# Minibinder mutants against a bacterial alpha/beta hydrolase fold

The target is a bacterial protein with an alpha/beta hydrolase fold.

Target sequence: MIPEIKSLKFPKSNIISINGIELEVFEAGKENIGNPIVLCHGFPEHAFSWHYQILALAKAGYHVIVPNQRGYGNSSRPKEVTAYDITHLTDDLVAILQLIT

Starting binder: SVPEDIAPILNVDALFNPVEKIEIDGLPFYAPYRRDENGEPELVFLLAVRRKGKPVIFVVTEKTLKVVAEMYRRLN

The two are predicted to dock like this:
Amino acid sequence: MIPEIKSLKFPKSNIISINGIELEVFEAGKENIGNPIVLCHGFPEHAFSWHYQILALAKAGYHVIVPNQRGYGNSSRPKEVTAYDITHLTDDLVAILQLIT
Amino acid sequence: SVPEDIAPILNVDALFNPVEKIEIDGLPFYAPYRRDENGEPELVFLLAVRRKGKPVIFVVTEKTLKVVAEMYRRLN
């Protein structure tokens, strides 16, 4: 088996279920004692835009969390335009915050 | 204090700025640069959000500012 092109430069992801959708979340430094850092991509963008930061921050002792927001990456892509209003986007960040605190 | 929560982050080579506080929508953001894969600087925005006394640092781009600001207002 060729080791799957390991994302050795980019951490593993998990899928979390929140607010009636699924979000793909990349995580590094889960065992670190430094403050959690959430890196939120812009639009249009992806979690991968933080590639240069995520491992450096984890190496510096922080717990780093990098979500793909709704509509991006392997996260849910609801079709309704209203699913992307500020309330929904904010709810997602609140849910992430609740999961890591 | 906020400087102690943030200052060490700004010493990581991947994010840099000599600690510049900027008020956006009445909130105390810090605006470091992130280095992209080409080494080019891009301005990003950093806000400490507390939940149950635990500080969590959100780093966002300009397009995500309003979302994180709304979350801050709900929680702080």

All structures and effects on binding described here were computed, and none has been tested experimentally.

## F58Y

The binder mutation F58Y was computed to be highly unfavorable, and the starting design remained the running best. F58, on binder strand 4, had rested against target V38, C40, L93 and L97, but the mutant could not be placed reliably on the target. Tyrosine adds a hydroxyl that is probably costly to bury in this largely nonpolar patch.

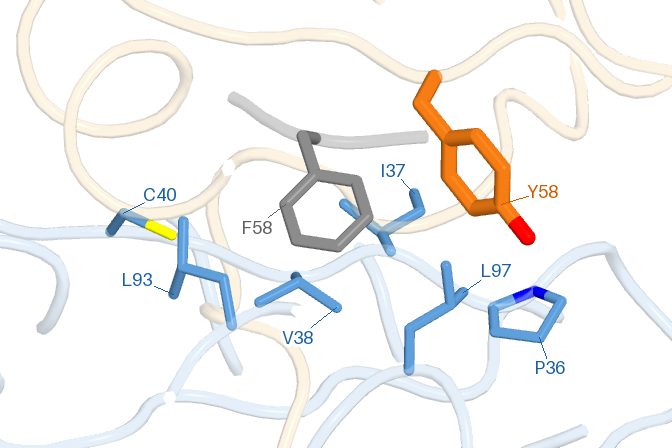
F58Y laid onto the earlier pose near target V38, C40, L93 and L97, with the old side chain gray, the new one orange and target residues blue. These views use one predicted model apiece and draw its polar contacts as dashes; the discussion ignores those that don't recur across predictions.

## V49R, F58L and V59R

Combining V49R, F58L and V59R gave a mutant that badly underperformed in silico and was dropped. Its binding mode was uncertain. Binder V49 had only grazed target L97, while V59 had formed backbone hydrogen bonds with target V38 and C40 and contacted L39 and W50. Charge in these hydrophobic surroundings, a smaller residue at 58, or both could have been responsible.

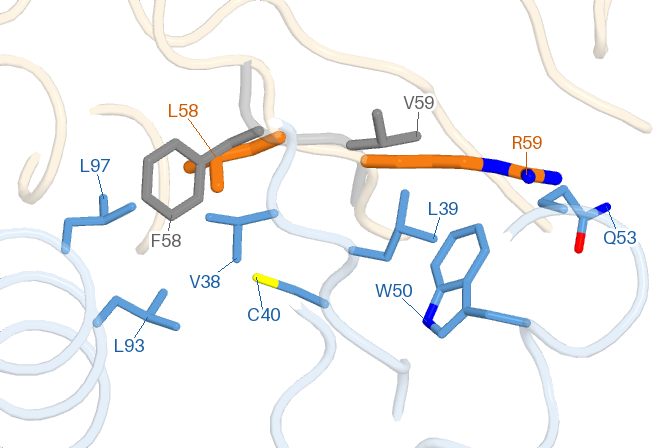
V59R and F58L near target V38, L39, C40, W50, L93 and L97.

## A14H

A14H made no appreciable difference in silico and was not kept. This binder loop residue retained its backbone hydrogen bond to target Q53, while its packing moved from Q53 to Y52. Binder K63 also picked up target F43, without net benefit.

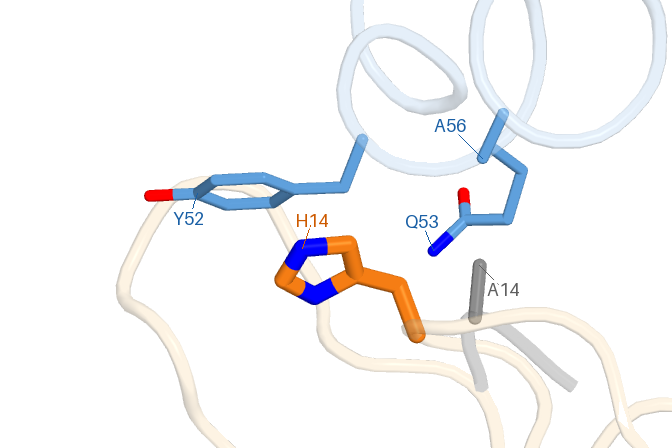
A14H near target Y52, Q53 and A56.

## R51D

With R51D, the design fell far below the running best in silico and was discarded. R51, on binder strand 3, had lain along target L97, Q98 and T101 and hydrogen-bonded to T101. The mutant had no dependable placement, plausibly because aspartate lacks both the reach and the hydrogen-bond donors of arginine.

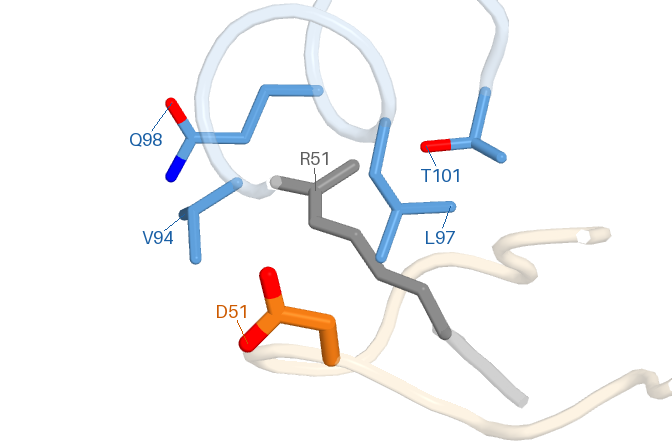
R51D laid onto the earlier pose near target V94, L97, Q98 and T101.

## V49M, P55Y and T64W

The mutant carrying V49M, P55Y and T64W was computed to be neutral and was not adopted. Binder positions 49 and 55 stayed at the margin of the interface. In helix 2, W64 kept threonine's hydrogen bond to the target H41 backbone and added packing against C40, Q69 and L93. Binder R51 meanwhile lost its hydrogen bond to target T101, so gains and losses may have canceled.

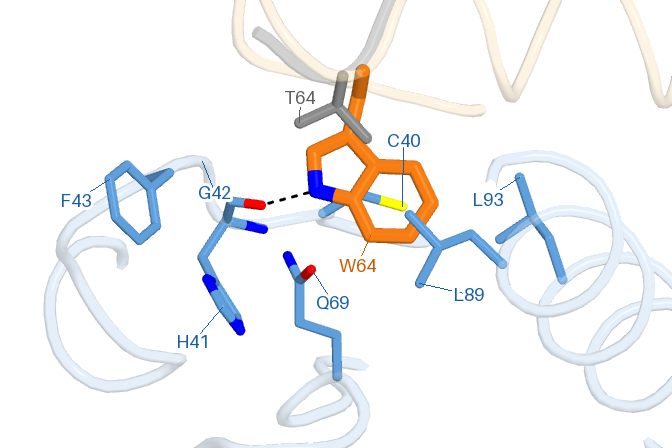
T64W near target C40, H41, Q69 and L93.

## E62L

E62L outperformed the starting design in silico and became the running best. Neither residue at this position in binder helix 2 made a lasting target contact. Elsewhere, binder R34 gained a hydrogen bond to the target S49 backbone and binder E37 reached target H46 and S49, while binder A14 lost its bond to Q53. Any benefit was probably indirect, perhaps through the local fold or the removal of a negative charge.

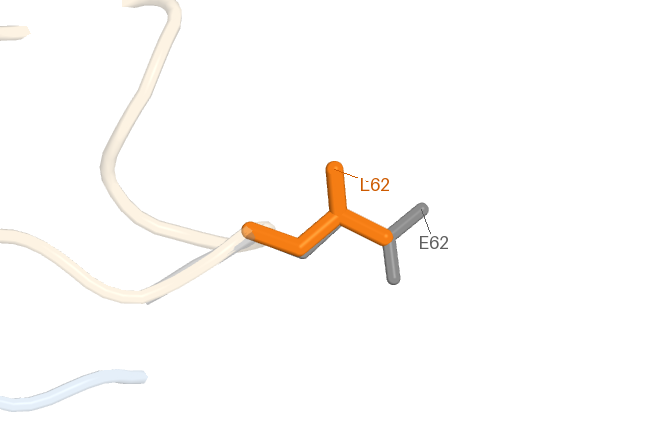
E62L, with no target residue near enough to draw.

## K21T

K21T was computed to be unfavorable and was rejected. The position, on binder strand 1, was off the interface before and after. Binder E37 lost its hydrogen bond to target H46 and binder P55 left target N35, but the contacts do not show why.

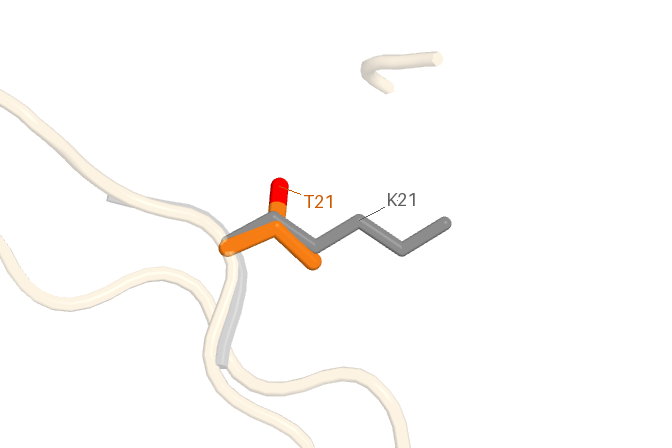
K21T, with no target residue in range.

## R51K

R51K underperformed by a wide margin in silico, leaving the E62L design as the running best. The binder settled into a different pose, with K51 making none of arginine's contacts to target L97, Q98 and T101. Positive charge alone therefore seemed insufficient, and arginine's length and broad guanidinium group may be what suits this site.

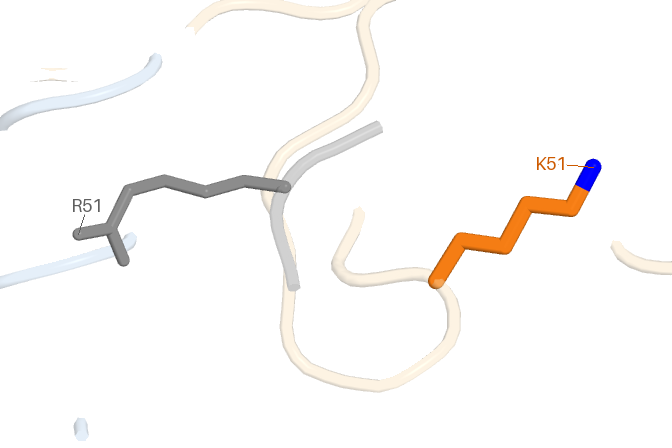
R51K with the old binder laid onto the new pose and no target residue close enough to show.

## M71F

The computed effect of M71F was strongly unfavorable, and it was not carried forward. M71, in binder helix 2, had nestled against target L93 and V94. The mutant bound in another pose, where F71 met I86 and T90. A rigid ring probably fits this helical surface less readily than flexible methionine.

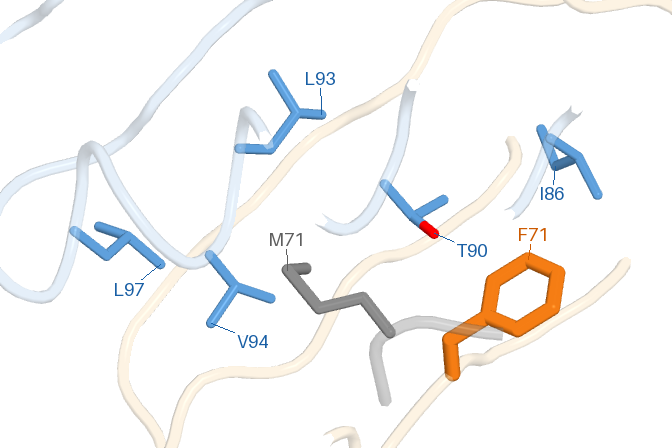
M71F near target I86, T90, L93 and V94.

## I22V, P32A and Y33I

Together, I22V, P32A and Y33I outperformed the E62L design in silico and were added to the running best. None of these positions, on binder strands 1 and 2, engaged the target consistently. Binder L15, however, now lay against target Q53, A56 and L57, as V12 left A56 and A14 left Q53. Changes within the binder's sheet may have repositioned that loop, although no single mutation can be credited.

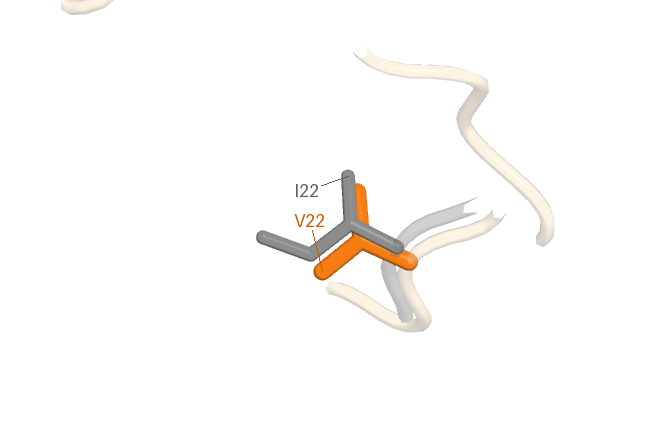
I22V, with no target residue nearby to draw.

## R34K, R35I and K63R

R34K, R35I and K63R were jointly computed to be unfavorable and were set aside. On binder strand 2, K34 still bonded to the target S49 backbone but lacked arginine's hydrogen bonds to the S49 and Q53 side chains. I35 kept its backbone bond to target Q53 but lost Y52. Binder R63 contacted target F43 just as lysine had, so the thinner polar network on strand 2 is the likelier explanation.

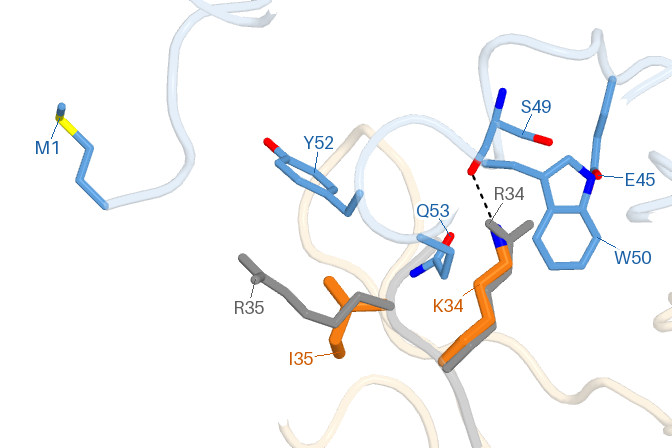
R34K and R35I near target S49, W50, Y52 and Q53.

## N38S, E42L and M71N

The N38S, E42L and M71N mutant underperformed in silico and was not retained. Binder S38 lost a marginal contact with target Y52, and L42 removed a negative charge from beside target E45. N71 traded packing on target L93 and V94 for a hydrogen bond to T90, and binder R34 let go of target S49. These losses may have outweighed any relief of charge repulsion.

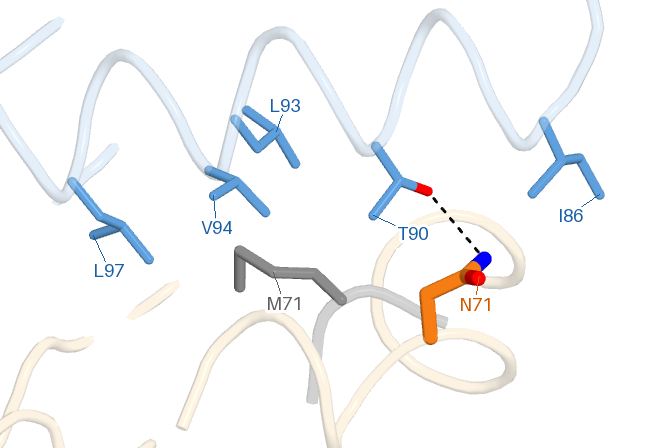
M71N near target T90, L93 and V94.

## F16M, E37T and R51Q

F16M, E37T and R51Q came out as an unfavorable combination in silico, so the running best stood. Binder M16 no longer reached target L57, and neighboring L15 also disengaged. T37 kept the backbone bond to target H51 but lost the packing on F48, S49 and H51. Q51 still touched target L97 and T101, without arginine's hydrogen bond. Any of these losses could have contributed.

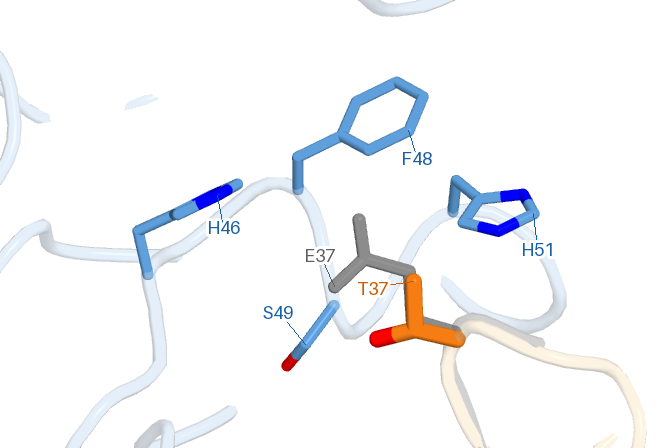
E37T near target H46, F48, S49 and H51.

## E37K

Reversing a binder loop charge with E37K was computed to be neutral, and glutamate was kept. Lysine preserved the backbone hydrogen bond to target H51 and the contact with S49, though not the packing on F48 and H51. The sign of the charge appeared to matter little here.

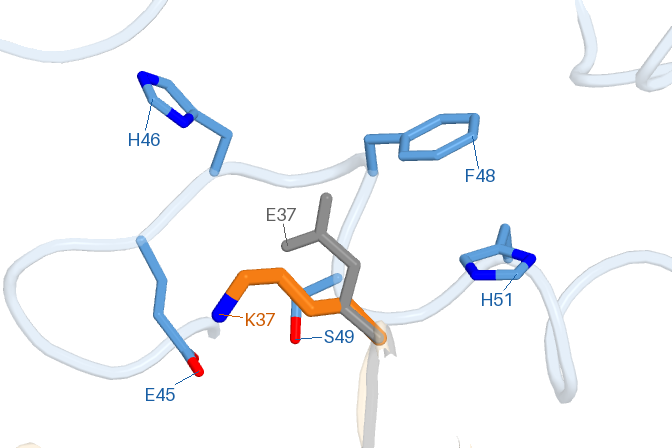
E37K near target F48, S49 and H51.

## R34K, V44W and V59I

A mutant with R34K, V44W and V59I underperformed severely in silico and was abandoned. Binder K34 lost the hydrogen bonds to target S49 and Q53, along with the W50 contact. W44, on binder strand 3, pressed against target H41 and W50. I59 maintained the strand pairing but packed against target I37 and L39 instead of L39 and W50. Extra bulk around W50 may have displaced its usual partners.

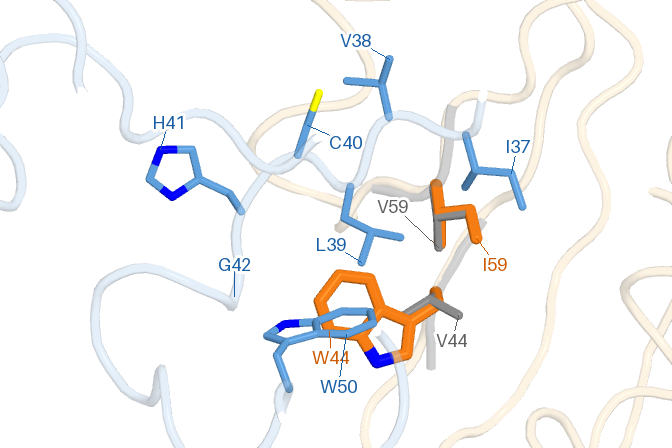
V59I and V44W near target I37, L39, H41 and W50.

## P8Q, L15A and F16Y

P8Q, L15A and F16Y left computed performance about level and were not taken up. All three binder positions ended up off the target, and the packing of L15 and F16 around target L57 disappeared. Binder I6 replaced I9 against target I37 and Y62, and binder V2 reached N35, suggesting that the N-terminal segment could compensate by rearranging.

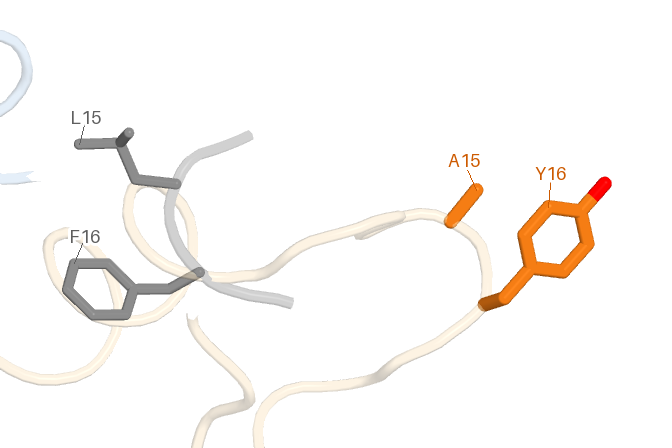
L15A and F16Y with the old binder laid onto the new pose and no target residue within drawing range.

## T61S

T61S neither outperformed nor underperformed in silico, and threonine stayed. T61, in the binder loop after strand 4, had sat against target G42, whereas serine only brushed C40 and G42. The lost methyl group apparently contributed little.

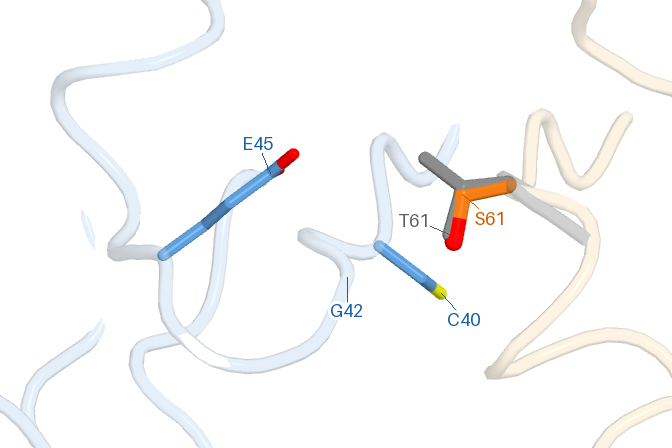
T61S near target C40, G42 and E45.

## P8A, V60T and R74Y

The net computed effect of P8A, V60T and R74Y was negligible, and the running best was unchanged. Binder A8 remained peripheral, and T60 loosened the contact with target C40. Y74, in binder helix 2, gave up the T90 contact and the salt bridge to target D91, and leaned on V94 instead. That packing, or a new bond from binder T64 to the target H41 backbone, may have offset the losses.

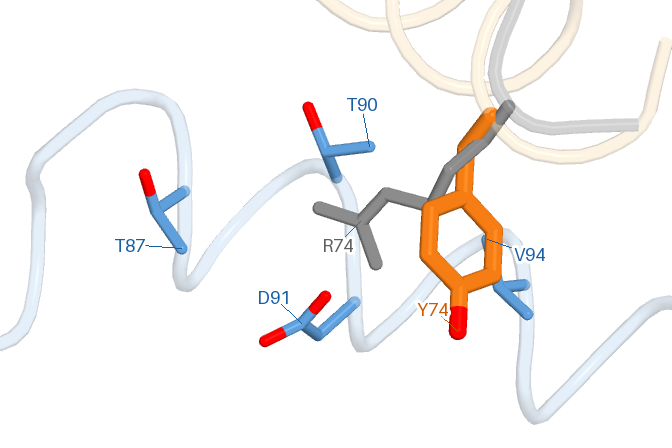
R74Y near target T90, D91 and V94.

## The best design

The best design carried I22V, P32A, Y33I and E62L. It far outperformed the start in silico and had a confidently predicted interface, although none of its mutated residues made steady contact with the target.

Final binder: SVPEDIAPILNVDALFNPVEKVEIDGLPFYAAIRRDENGEPELVFLLAVRRKGKPVIFVVTLKTLKVVAEMYRRLN

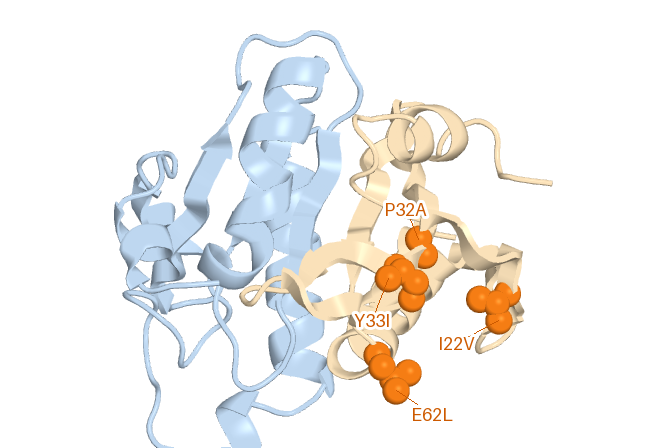
The final complex, with the target pale blue, the binder pale orange and side chains that differ from the start as orange spheres.

## What the predictions favor

The predictions favor a binder strand that pairs with the target's strand, through backbone hydrogen bonds from binder I57 and V59 to target P36, V38 and C40. Hydrophobic side chains surround it: phenylalanine at binder 58 against target V38, C40 and L97, valine at 59 against L39 and W50, and V67 and a flexible M71 against the target helix from L89 to V94.

At the edges, the models favor arginine at binder 51, reaching target L97, Q98 and T101. Arginines at binder 34 and 35 also appear useful around target S49, Y52 and Q53, though they were only changed in combination. Binder positions 14, 37 and 61 tolerated single mutations, and the L15 packing and R74 salt bridge seemed replaceable.

The predictions argue against a hydroxyl at binder 58, a ring at 71, and shorter side chains at 51, even lysine. Less certainly, they discourage a polar residue at 71 and added charge or bulk at 59. They favor preserving the central contacts and exploring the supporting scaffold, where the computed gains arose, while K21T showed that distant mutations can also be costly.